# Reading a nanobody interface on the ATP synthase epsilon subunit

What does a nanobody need in order to hold this protein well? The target is the epsilon subunit of the F1 part of ATP synthase, from a bacterium of the Chloroflexota. In this enzyme, epsilon belongs to the central stalk that turns as the enzyme works.

Target sequence: MMADLPERMVLEVVTPEGVVLREKARELLVEASDGWIGILPGHAPLIARLKGGVLEYEGDDGRRHVTIGEGTLKVRPEKVTVLTRTAILR

The binder is a nanobody, a single antibody domain that reaches its target mainly through three loops, CDR1, CDR2 and CDR3.

Starting nanobody sequence: QVQLQESGGGLVQAGGSLRLSCTASGRTSRIFAMGWFRQAPGKEREFVATVILGGGRTDYADSVKGRFTISRDNAKNTVYLQMNSLKPEDTAVYYCAAVEFGGRVSPNSDYYWGQGTQVTVSS

A model of the two together, with the target as the first chain:
Amino acid sequence: MMADLPERMVLEVVTPEGVVLREKARELLVEASDGWIGILPGHAPLIARLKGGVLEYEGDDGRRHVTIGEGTLKVRPEKVTVLTRTAILR
Amino acid sequence: QVQLQESGGGLVQAGGSLRLSCTASGRTSRIFAMGWFRQAPGKEREFVATVILGGGRTDYADSVKGRFTISRDNAKNTVYLQMNSLKPEDTAVYYCAAVEFGGRVSPNSDYYWGQGTQVTVSS
């Protein structure tokens, strides 16, 4: 049912120093180890290995990108967490 | 629940150009990326080009870089493959492919496939 899908998801990017990004996003694109993957709000649980590279998301202020290292993508319907060694915000 | 309709194939002389089109219908809002693969007689299906519909990031096989250009028209749910400087080696059936959000853009992904369109490049 369309009424059950969230319009936005919480995107967190976490490094050993803590949470370096927490934003609402309508769409997330990231380079998984086996290819680009896109995530919409409401996506079923998923875990993927990240090889490092570009993370892009569509937020309230437009399209943004973050350079990340290797890590893990953890997806839940209303929240996506990127665990990575390094993150460079733009 | 996604259907892909290809057009634009045909016979062309070496050095010529063709433009392929692929229009998606059905649950198109879930499509993450679209692209083209090709298969020559006696060979495995091979990647040609992709475009991620959000943001427009593209990727190409080395064999077609500089000669082929993929583009999109999101309002029409359509992608195009402009093929320039065609060579006999480009002769193949060209397949449109699509992958939904949650899937991967990779050679072995579980794509939706079109029916294929023949491109024949004569010497």

Residues in both chains are numbered sequentially as shown, not by an antibody numbering scheme.

Now look at the site. It lies mostly on strands of the target, with a few loop residues beside them. Much of it is greasy: L29, W36, I37, I39 and L40 are all there. Among them sit acidic residues, E27, D34 and E56, and a glycine, G38.

How does the starting nanobody meet this surface? In the model, F32 in CDR1 rests against L29, W36, I37 and G38. In CDR2, I52 touches W36, while R57 lies on W36 and forms a salt bridge with E56. CDR3 does the rest. F101 covers E27, G38, I39 and L40; G102 makes a backbone hydrogen bond with G38; R104 pairs with D34 and touches I37; and V105 contacts W36 and bonds to its backbone.

Both the structures and the verdicts below are computed, not measured at the bench, so whether any of these designs really binds is unknown. Each variant is compared with the best design so far, which at first is the starting nanobody.

## 1. E to D at position 100, with N to A at position 108

Should E to D at position 100, together with N to A at position 108, be considered a gain-of-binding variant? No, it is predicted to lose binding, and by a large margin, so the starting design stays. Both positions are in CDR3, yet neither side chain has a steady contact with the target before or after. The contacts therefore do not explain the drop, and with two replacements made together we cannot say which one matters.

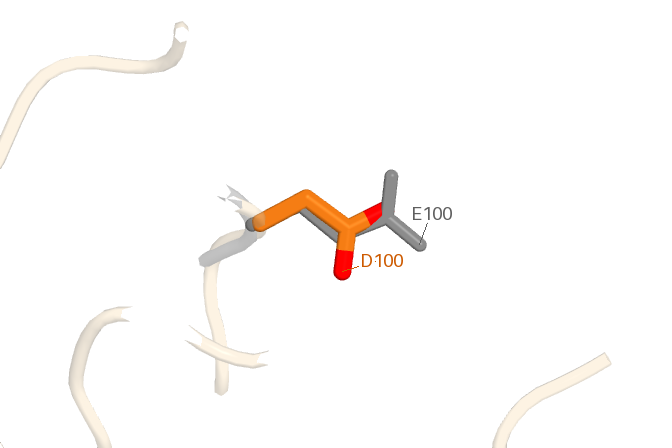
E to D at position 100 of the binder, with the old side chain gray and the new one orange; no target residue is close enough to be drawn. Here and below, any dashes link polar atoms that lie close in one sampled model; the text goes by what most predictions agree on, which may be fewer bonds.

## 2. V to L at position 105

Does V to L at position 105 strengthen how the binder holds onto the target? Yes, the modelled binding gets stronger, and L105 is carried forward. This CDR3 residue sits against the target's W36 and bonds to it backbone to backbone, and both contacts remain after the replacement. Leucine is larger than valine and just as greasy, so it probably offers the tryptophan a little more surface.

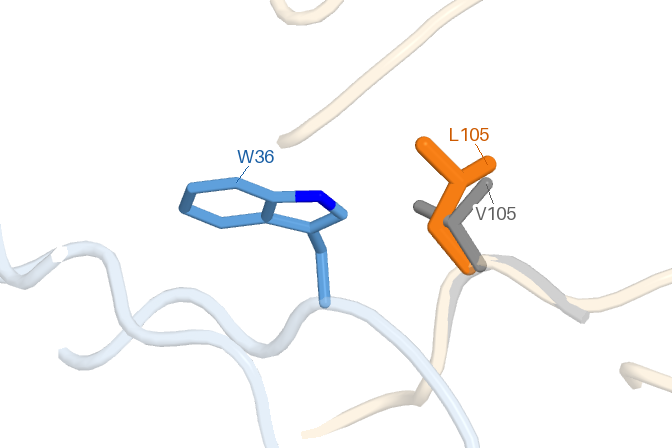
V to L at position 105 of the binder, beside W36 of the target.

## 3. F to H at position 101

Does the F to H variant at position 101 weaken or strengthen the association of the binder with the target? It weakens it, by prediction, and F101 stays. In CDR3, F101 lies across the target's E27, G38, I39 and L40. Histidine gains a hydrogen bond to E27 and still touches G38, I39 and L40, but it no longer packs against E27. Its ring is smaller and more polar than phenylalanine's, which likely suits this greasy patch less, and the new bond does not seem to make up for that.

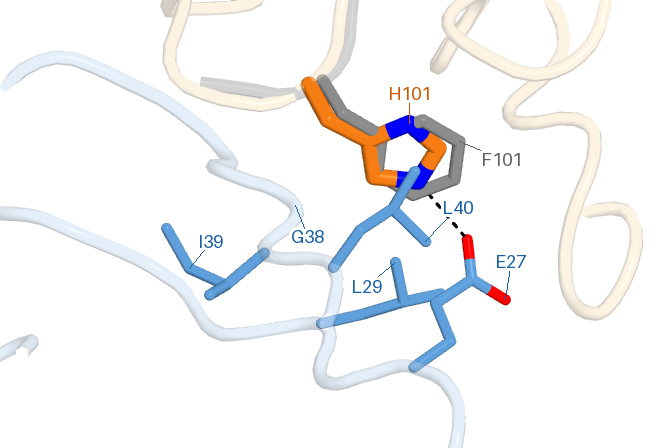
F to H at position 101 of the binder, near E27, L29, G38, I39 and L40 of the target.

## 4. F to W at position 101, with G to N at position 102

Relative to the best design so far, would F to W at position 101 plus G to N at position 102 be expected to raise or lower binding to the target? Lower it, most likely, and by a lot; neither replacement is kept. Yet count what the model shows. W101 keeps every contact of F101 and adds L29. N102 keeps the backbone bond to G38 and adds H43, and the binder's G103 gains a backbone bond to G38 as well. More contacts, then, and a much poorer prediction. One possible reason is that the added bulk fits badly, but the pair cannot be separated here.

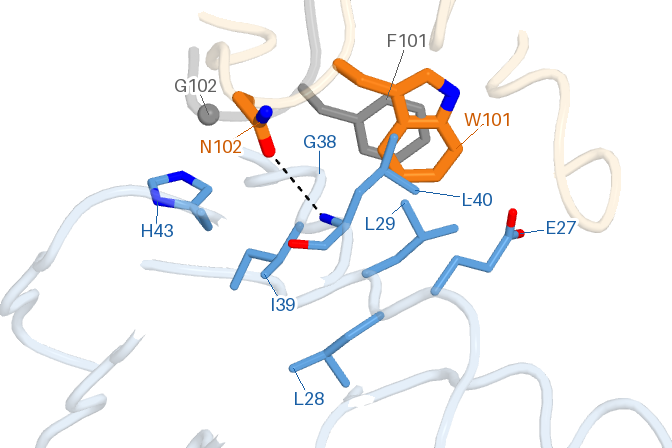
F to W at position 101 and G to N at position 102 of the binder, near E27, G38, I39, L40 and H43 of the target.

## 5. S to A at position 29

True or false: with S to A at position 29, the binder no longer binds the target as well as the best design so far? False; it is predicted to bind about as well. With nothing gained, S29 stays. This CDR1 residue only grazes the target's L40, and alanine does the same. The side chain loses a small polar group that had no partner on the target, so little change is what we might expect.

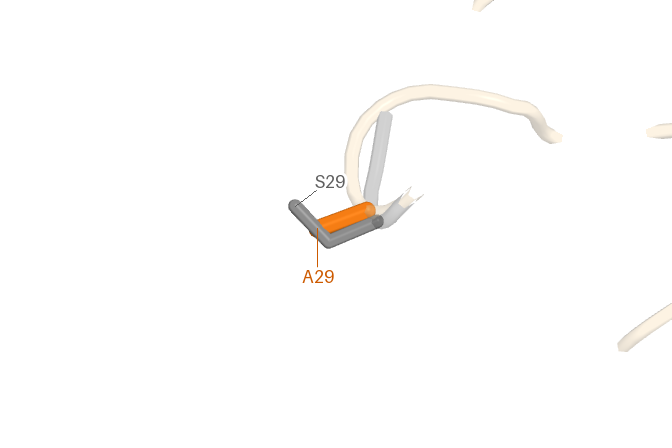
S to A at position 29 of the binder; no target residue is close enough to be drawn.

## 6. R to M at position 57

Should R to M at position 57 be considered a gain-of-binding variant? No, the prediction is a loss of binding, and R57 stays. In CDR2, R57 does two jobs: it lies on the target's W36 and pairs its positive charge with the negative charge of E56. Methionine is long and greasy enough to keep the first contact, but it has no charge for the second. The lost salt bridge is the likely cost.

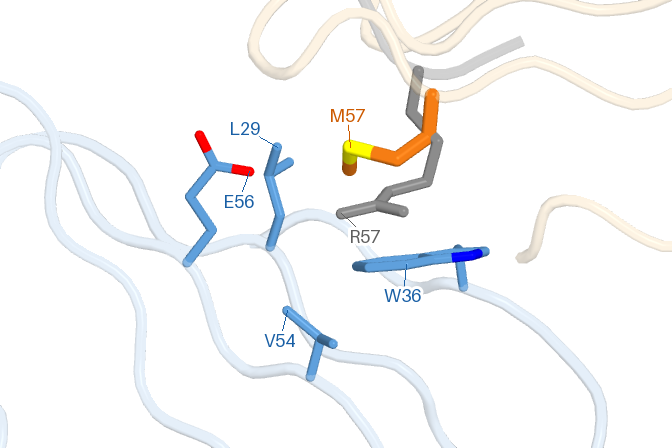
R to M at position 57 of the binder, near L29, W36, V54 and E56 of the target.

## 7. G to Y at position 102

Does G to Y at position 102 strengthen how the binder holds onto the target? No, the predicted binding gets much weaker, and G102 remains. This CDR3 glycine has no side chain; what it offers is a backbone hydrogen bond to G38 of the target. With tyrosine there, the model cannot settle on a reliable placement for the residue, so we have no trustworthy contacts to read. A large ring may simply find no room where glycine sat.

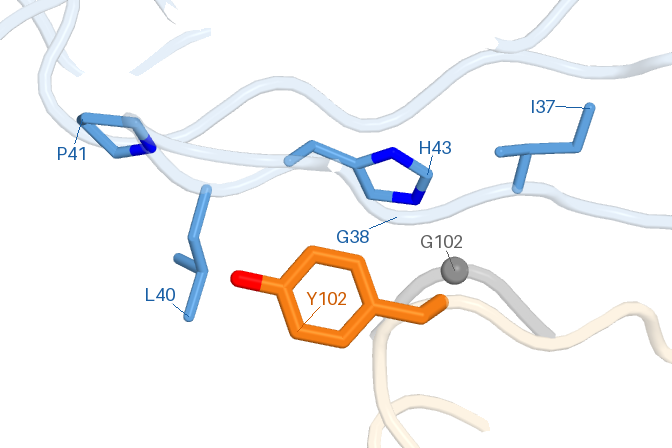
G to Y at position 102 of the binder, near I37, G38, L40, P41 and H43 of the target.

## 8. F to Y at position 101, with G to R at position 103

Does the variant with F to Y at position 101 and G to R at position 103 weaken or strengthen the association of the binder with the target? It strengthens it, according to the prediction, and both replacements are carried forward. Y101 keeps all of F101's contacts, with E27, G38, I39 and L40, and adds a hydrogen bond to E27. R103 makes only slight contact with W36 and I37, while the neighboring R104 now also touches A32. The tyrosine offers the clearer explanation, a ring that stays greasy while its hydroxyl meets an acidic residue, but the two arrive together and the credit stays shared.

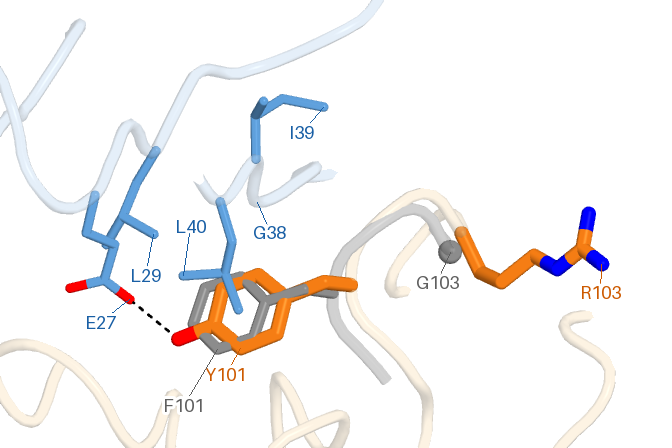
F to Y at position 101 and G to R at position 103 of the binder, near E27, L29, G38, I39 and L40 of the target.

## 9. R to I at position 57, with Y to F at position 101

Relative to the best design so far, would R to I at position 57 plus Y to F at position 101 be expected to raise or lower binding to the target? Lower it, most likely, so R57 and Y101 stay. I57 still rests on W36 but gives up the salt bridge with E56. F101 still covers E27, G38, I39 and L40 but gives up the hydrogen bond to E27. Each replacement removes a polar link to an acidic target residue, and either loss, or both, could account for the result.

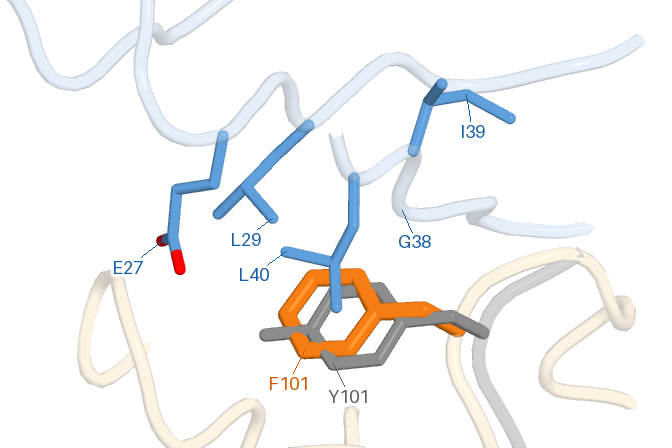
Y to F at position 101 of the binder, near E27, L29, G38, I39 and L40 of the target.

## 10. L to F at position 105

True or false: with L to F at position 105, the binder no longer binds the target as well as the best design so far? True, it is predicted to bind far less well, and L105 stays. Phenylalanine is greasy too, so what goes wrong? The backbone bond to W36 survives, but the side chain no longer packs on that tryptophan, and R104 loses its touch on A32. The larger, flat ring probably does not fit where leucine does.

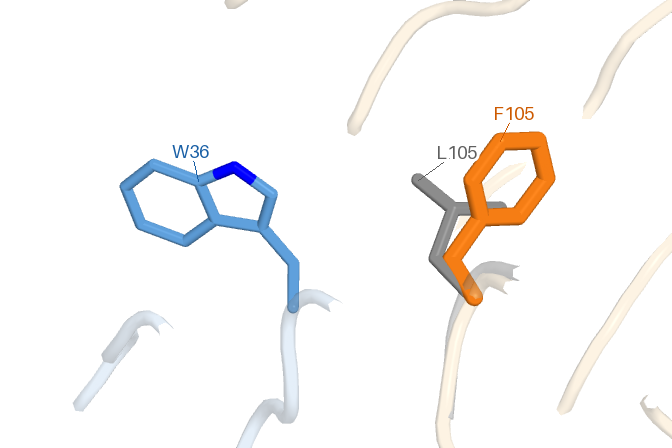
L to F at position 105 of the binder, beside W36 of the target.

## 11. L to G at position 105

Should L to G at position 105 be considered a gain-of-binding variant? No, a large loss of binding is predicted, and L105 stays again. The model gives no dependable placement for G105, so its contacts cannot be compared. What is certain is that glycine has no side chain to set against W36, and that absence is a likely part of the loss.

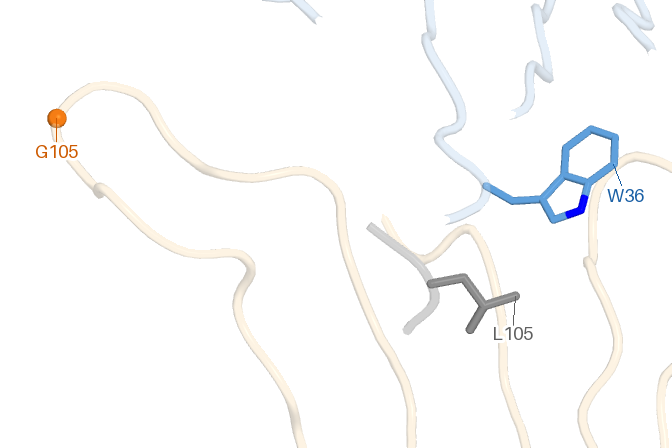
L to G at position 105 of the binder, laid onto the earlier design's pose, beside W36 of the target.

## 12. I to T at position 52, with Y to F at position 101

Does I to T at position 52, combined with Y to F at position 101, strengthen how the binder holds onto the target? No, binding is expected to get weaker, and neither replacement is kept. In the best design so far, I52 in CDR2 touches both L29 and W36. T52, smaller and more polar, keeps only L29. At position 101, phenylalanine again keeps the packing and drops the hydrogen bond to E27. Both changes plausibly cost something, and the pair does not tell us how much each contributes.

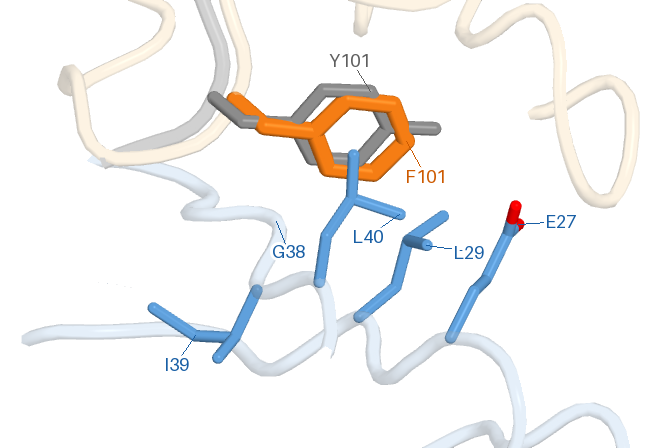
Y to F at position 101 of the binder, near E27, L29, G38, I39 and L40 of the target.

## 13. I to Y at position 52

Does the I to Y variant at position 52 weaken or strengthen the association of the binder with the target? It weakens it, and the predicted drop is large, so I52 stays. Here is a puzzle: Y52 still touches L29 and W36, just as isoleucine does. Elsewhere, R104 trades its contact with A32 for one with G35. Tyrosine's size may push the loops slightly out of place, but the contacts alone do not account for so large a drop.

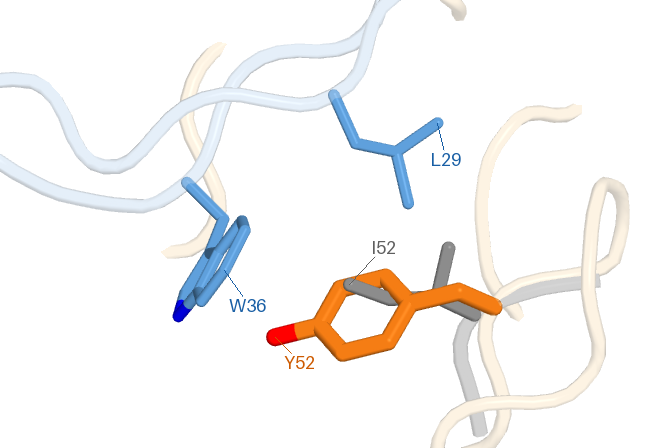
I to Y at position 52 of the binder, near L29 and W36 of the target.

## 14. I to W at position 52, with L to K at position 105

Relative to the best design so far, would I to W at position 52 plus L to K at position 105 be expected to raise or lower binding to the target? Lower it, most likely, and heavily; I52 and L105 stay. The model places neither new side chain reliably, so there are no firm contacts to compare. K105 does put a charge where a greasy side chain met W36, which is a poor exchange on general grounds, but W52 could be just as much to blame.

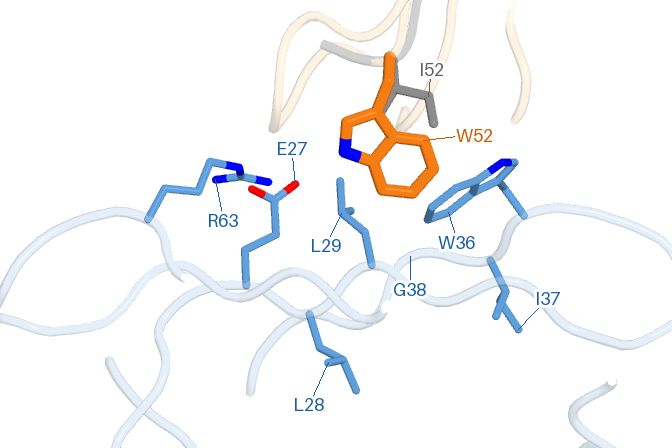
I to W at position 52 of the binder, laid onto the earlier design's pose, near L29, W36, I37, G38 and R63 of the target.

## 15. R to S at position 57, with L to I at position 105

True or false: with R to S at position 57 and L to I at position 105, the binder no longer binds the target as well as the best design so far? True, it is predicted to bind much less well, and both original residues stay. S57 is short and uncharged; it loses W36 and the salt bridge, keeping only a faint touch on E56. I105 keeps both its packing and its backbone bond with W36, though R104 loses A32. The serine shows the more obvious damage, but isoleucine's share remains open.

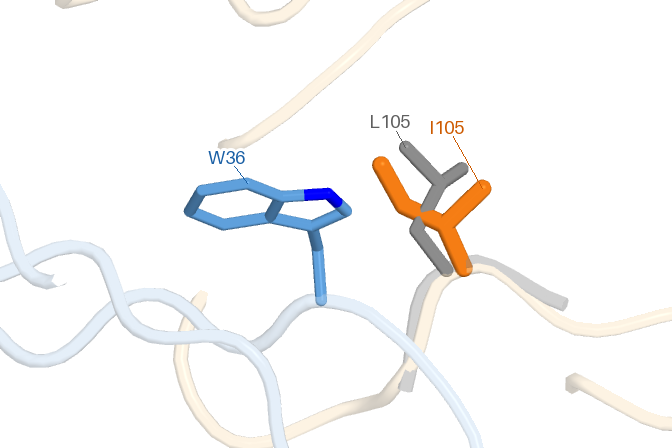
L to I at position 105 of the binder, beside W36 of the target.

## 16. R to G at position 57

Should R to G at position 57 be considered a gain-of-binding variant? No, it is predicted to lose binding, and R57 is kept. This time the replacement stands alone. Glycine has no side chain, so both the contact with W36 and the salt bridge with E56 vanish, and G57 has no steady contact with the target at all. Losing them is the likely reason for the drop.

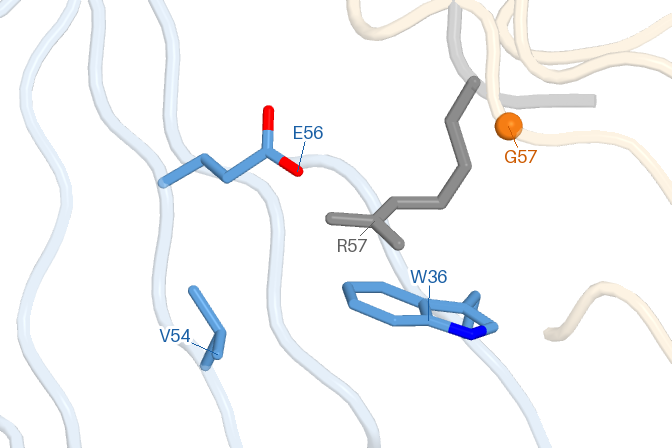
R to G at position 57 of the binder, near W36, V54 and E56 of the target.

## 17. R to G at position 57, with R to Y at position 104

Does R to G at position 57, now joined by R to Y at position 104, strengthen how the binder holds onto the target? No, the modelled binding gets weaker, and both arginines stay. G57 again leaves W36 and E56 without a partner. In CDR3, Y104 keeps A32, D34 and I37 and adds G35 and A48, but an uncharged tyrosine cannot keep the salt bridge with D34. Since glycine at position 57 is predicted to do harm by itself, the effect of Y104 stays uncertain; at least, it does not rescue the design.

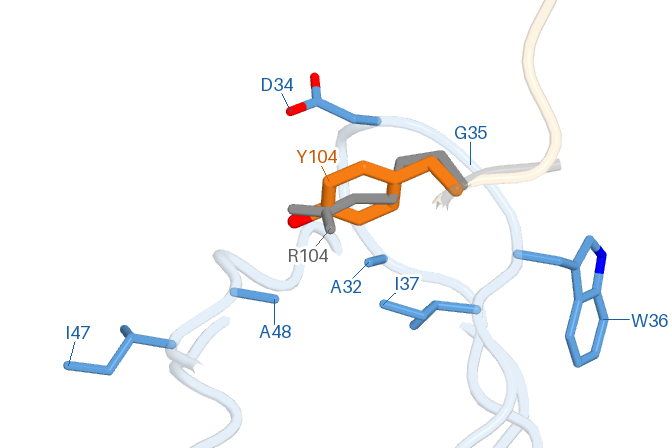
R to Y at position 104 of the binder, near A32, D34, G35, I37 and A48 of the target.

## 18. R to M at position 103

Does the R to M variant at position 103 weaken or strengthen the association of the binder with the target? It does neither, as far as the prediction can tell, and R103 stays. Both side chains make only slight contact with W36 and I37, so the charge at this CDR3 position appears to matter little. One detail deserves attention: L105 no longer registers as packed on W36, yet the prediction holds steady. That contact alone, then, does not decide the outcome.

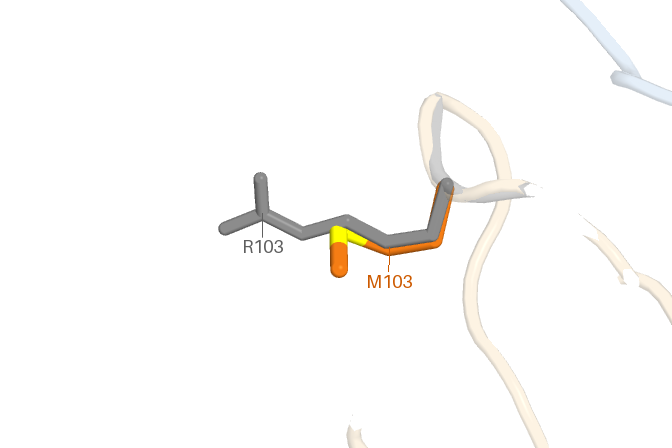
R to M at position 103 of the binder; no target residue is close enough to be drawn.

## Where the design ends up

The overall best is the design that entered the last comparison. It differs from the starting nanobody at three CDR3 positions, Y101, R103 and L105, and is predicted to bind far better than the start.

Final nanobody sequence: QVQLQESGGGLVQAGGSLRLSCTASGRTSRIFAMGWFRQAPGKEREFVATVILGGGRTDYADSVKGRFTISRDNAKNTVYLQMNSLKPEDTAVYYCAAVEYGRRLSPNSDYYWGQGTQVTVSS

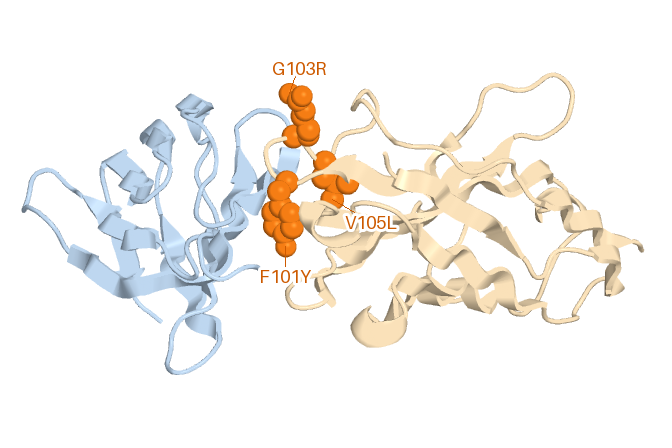
The whole final complex, with the target pale blue, the binder pale orange, and the side chains that differ from the start shown as orange spheres.

## What this target wants from a binder

Which positions carry the interface? In the model, F32, I52, R57, Y101, G102, R104 and L105 of the binder do. F32 was never varied, so its importance is inferred only from its contacts with L29, W36, I37 and G38.

At position 101, the predictions favor an aromatic ring that covers E27, G38, I39 and L40, with a polar group for E27. Tyrosine supplies both. Histidine, tested alone, bonds to E27 but does worse than phenylalanine. The evidence for tyrosine over phenylalanine, and against tryptophan, always comes with a second replacement.

At position 105, they favor leucine. Valine is weaker, while phenylalanine and glycine are much weaker; isoleucine and lysine appear only in poor pairs. At position 52, isoleucine is the safe choice, since tyrosine alone is costly, and threonine and tryptophan fare badly in company.

At position 57, they favor arginine, which can lie on W36 and pair with E56. Methionine and glycine each do worse alone, so greasy contact without the charge is not enough. Arginine at position 104 makes a similar pairing with D34, though no variant tests it alone.

At position 102, keep glycine: tyrosine is strongly disfavored, and asparagine appears only in a failing pair. Positions 29 and 103 look tolerant of the single replacements tried there. Be careful with E100 and N108 too, because changing both is predicted to be costly even though neither touches the target.

The broad lesson is to match greasy side chains to W36 and its neighbors, set positive charges against E56 and D34, and avoid bulk where the loops fit closely. And do not simply count contacts: several variants here keep or add them and are still predicted to bind worse.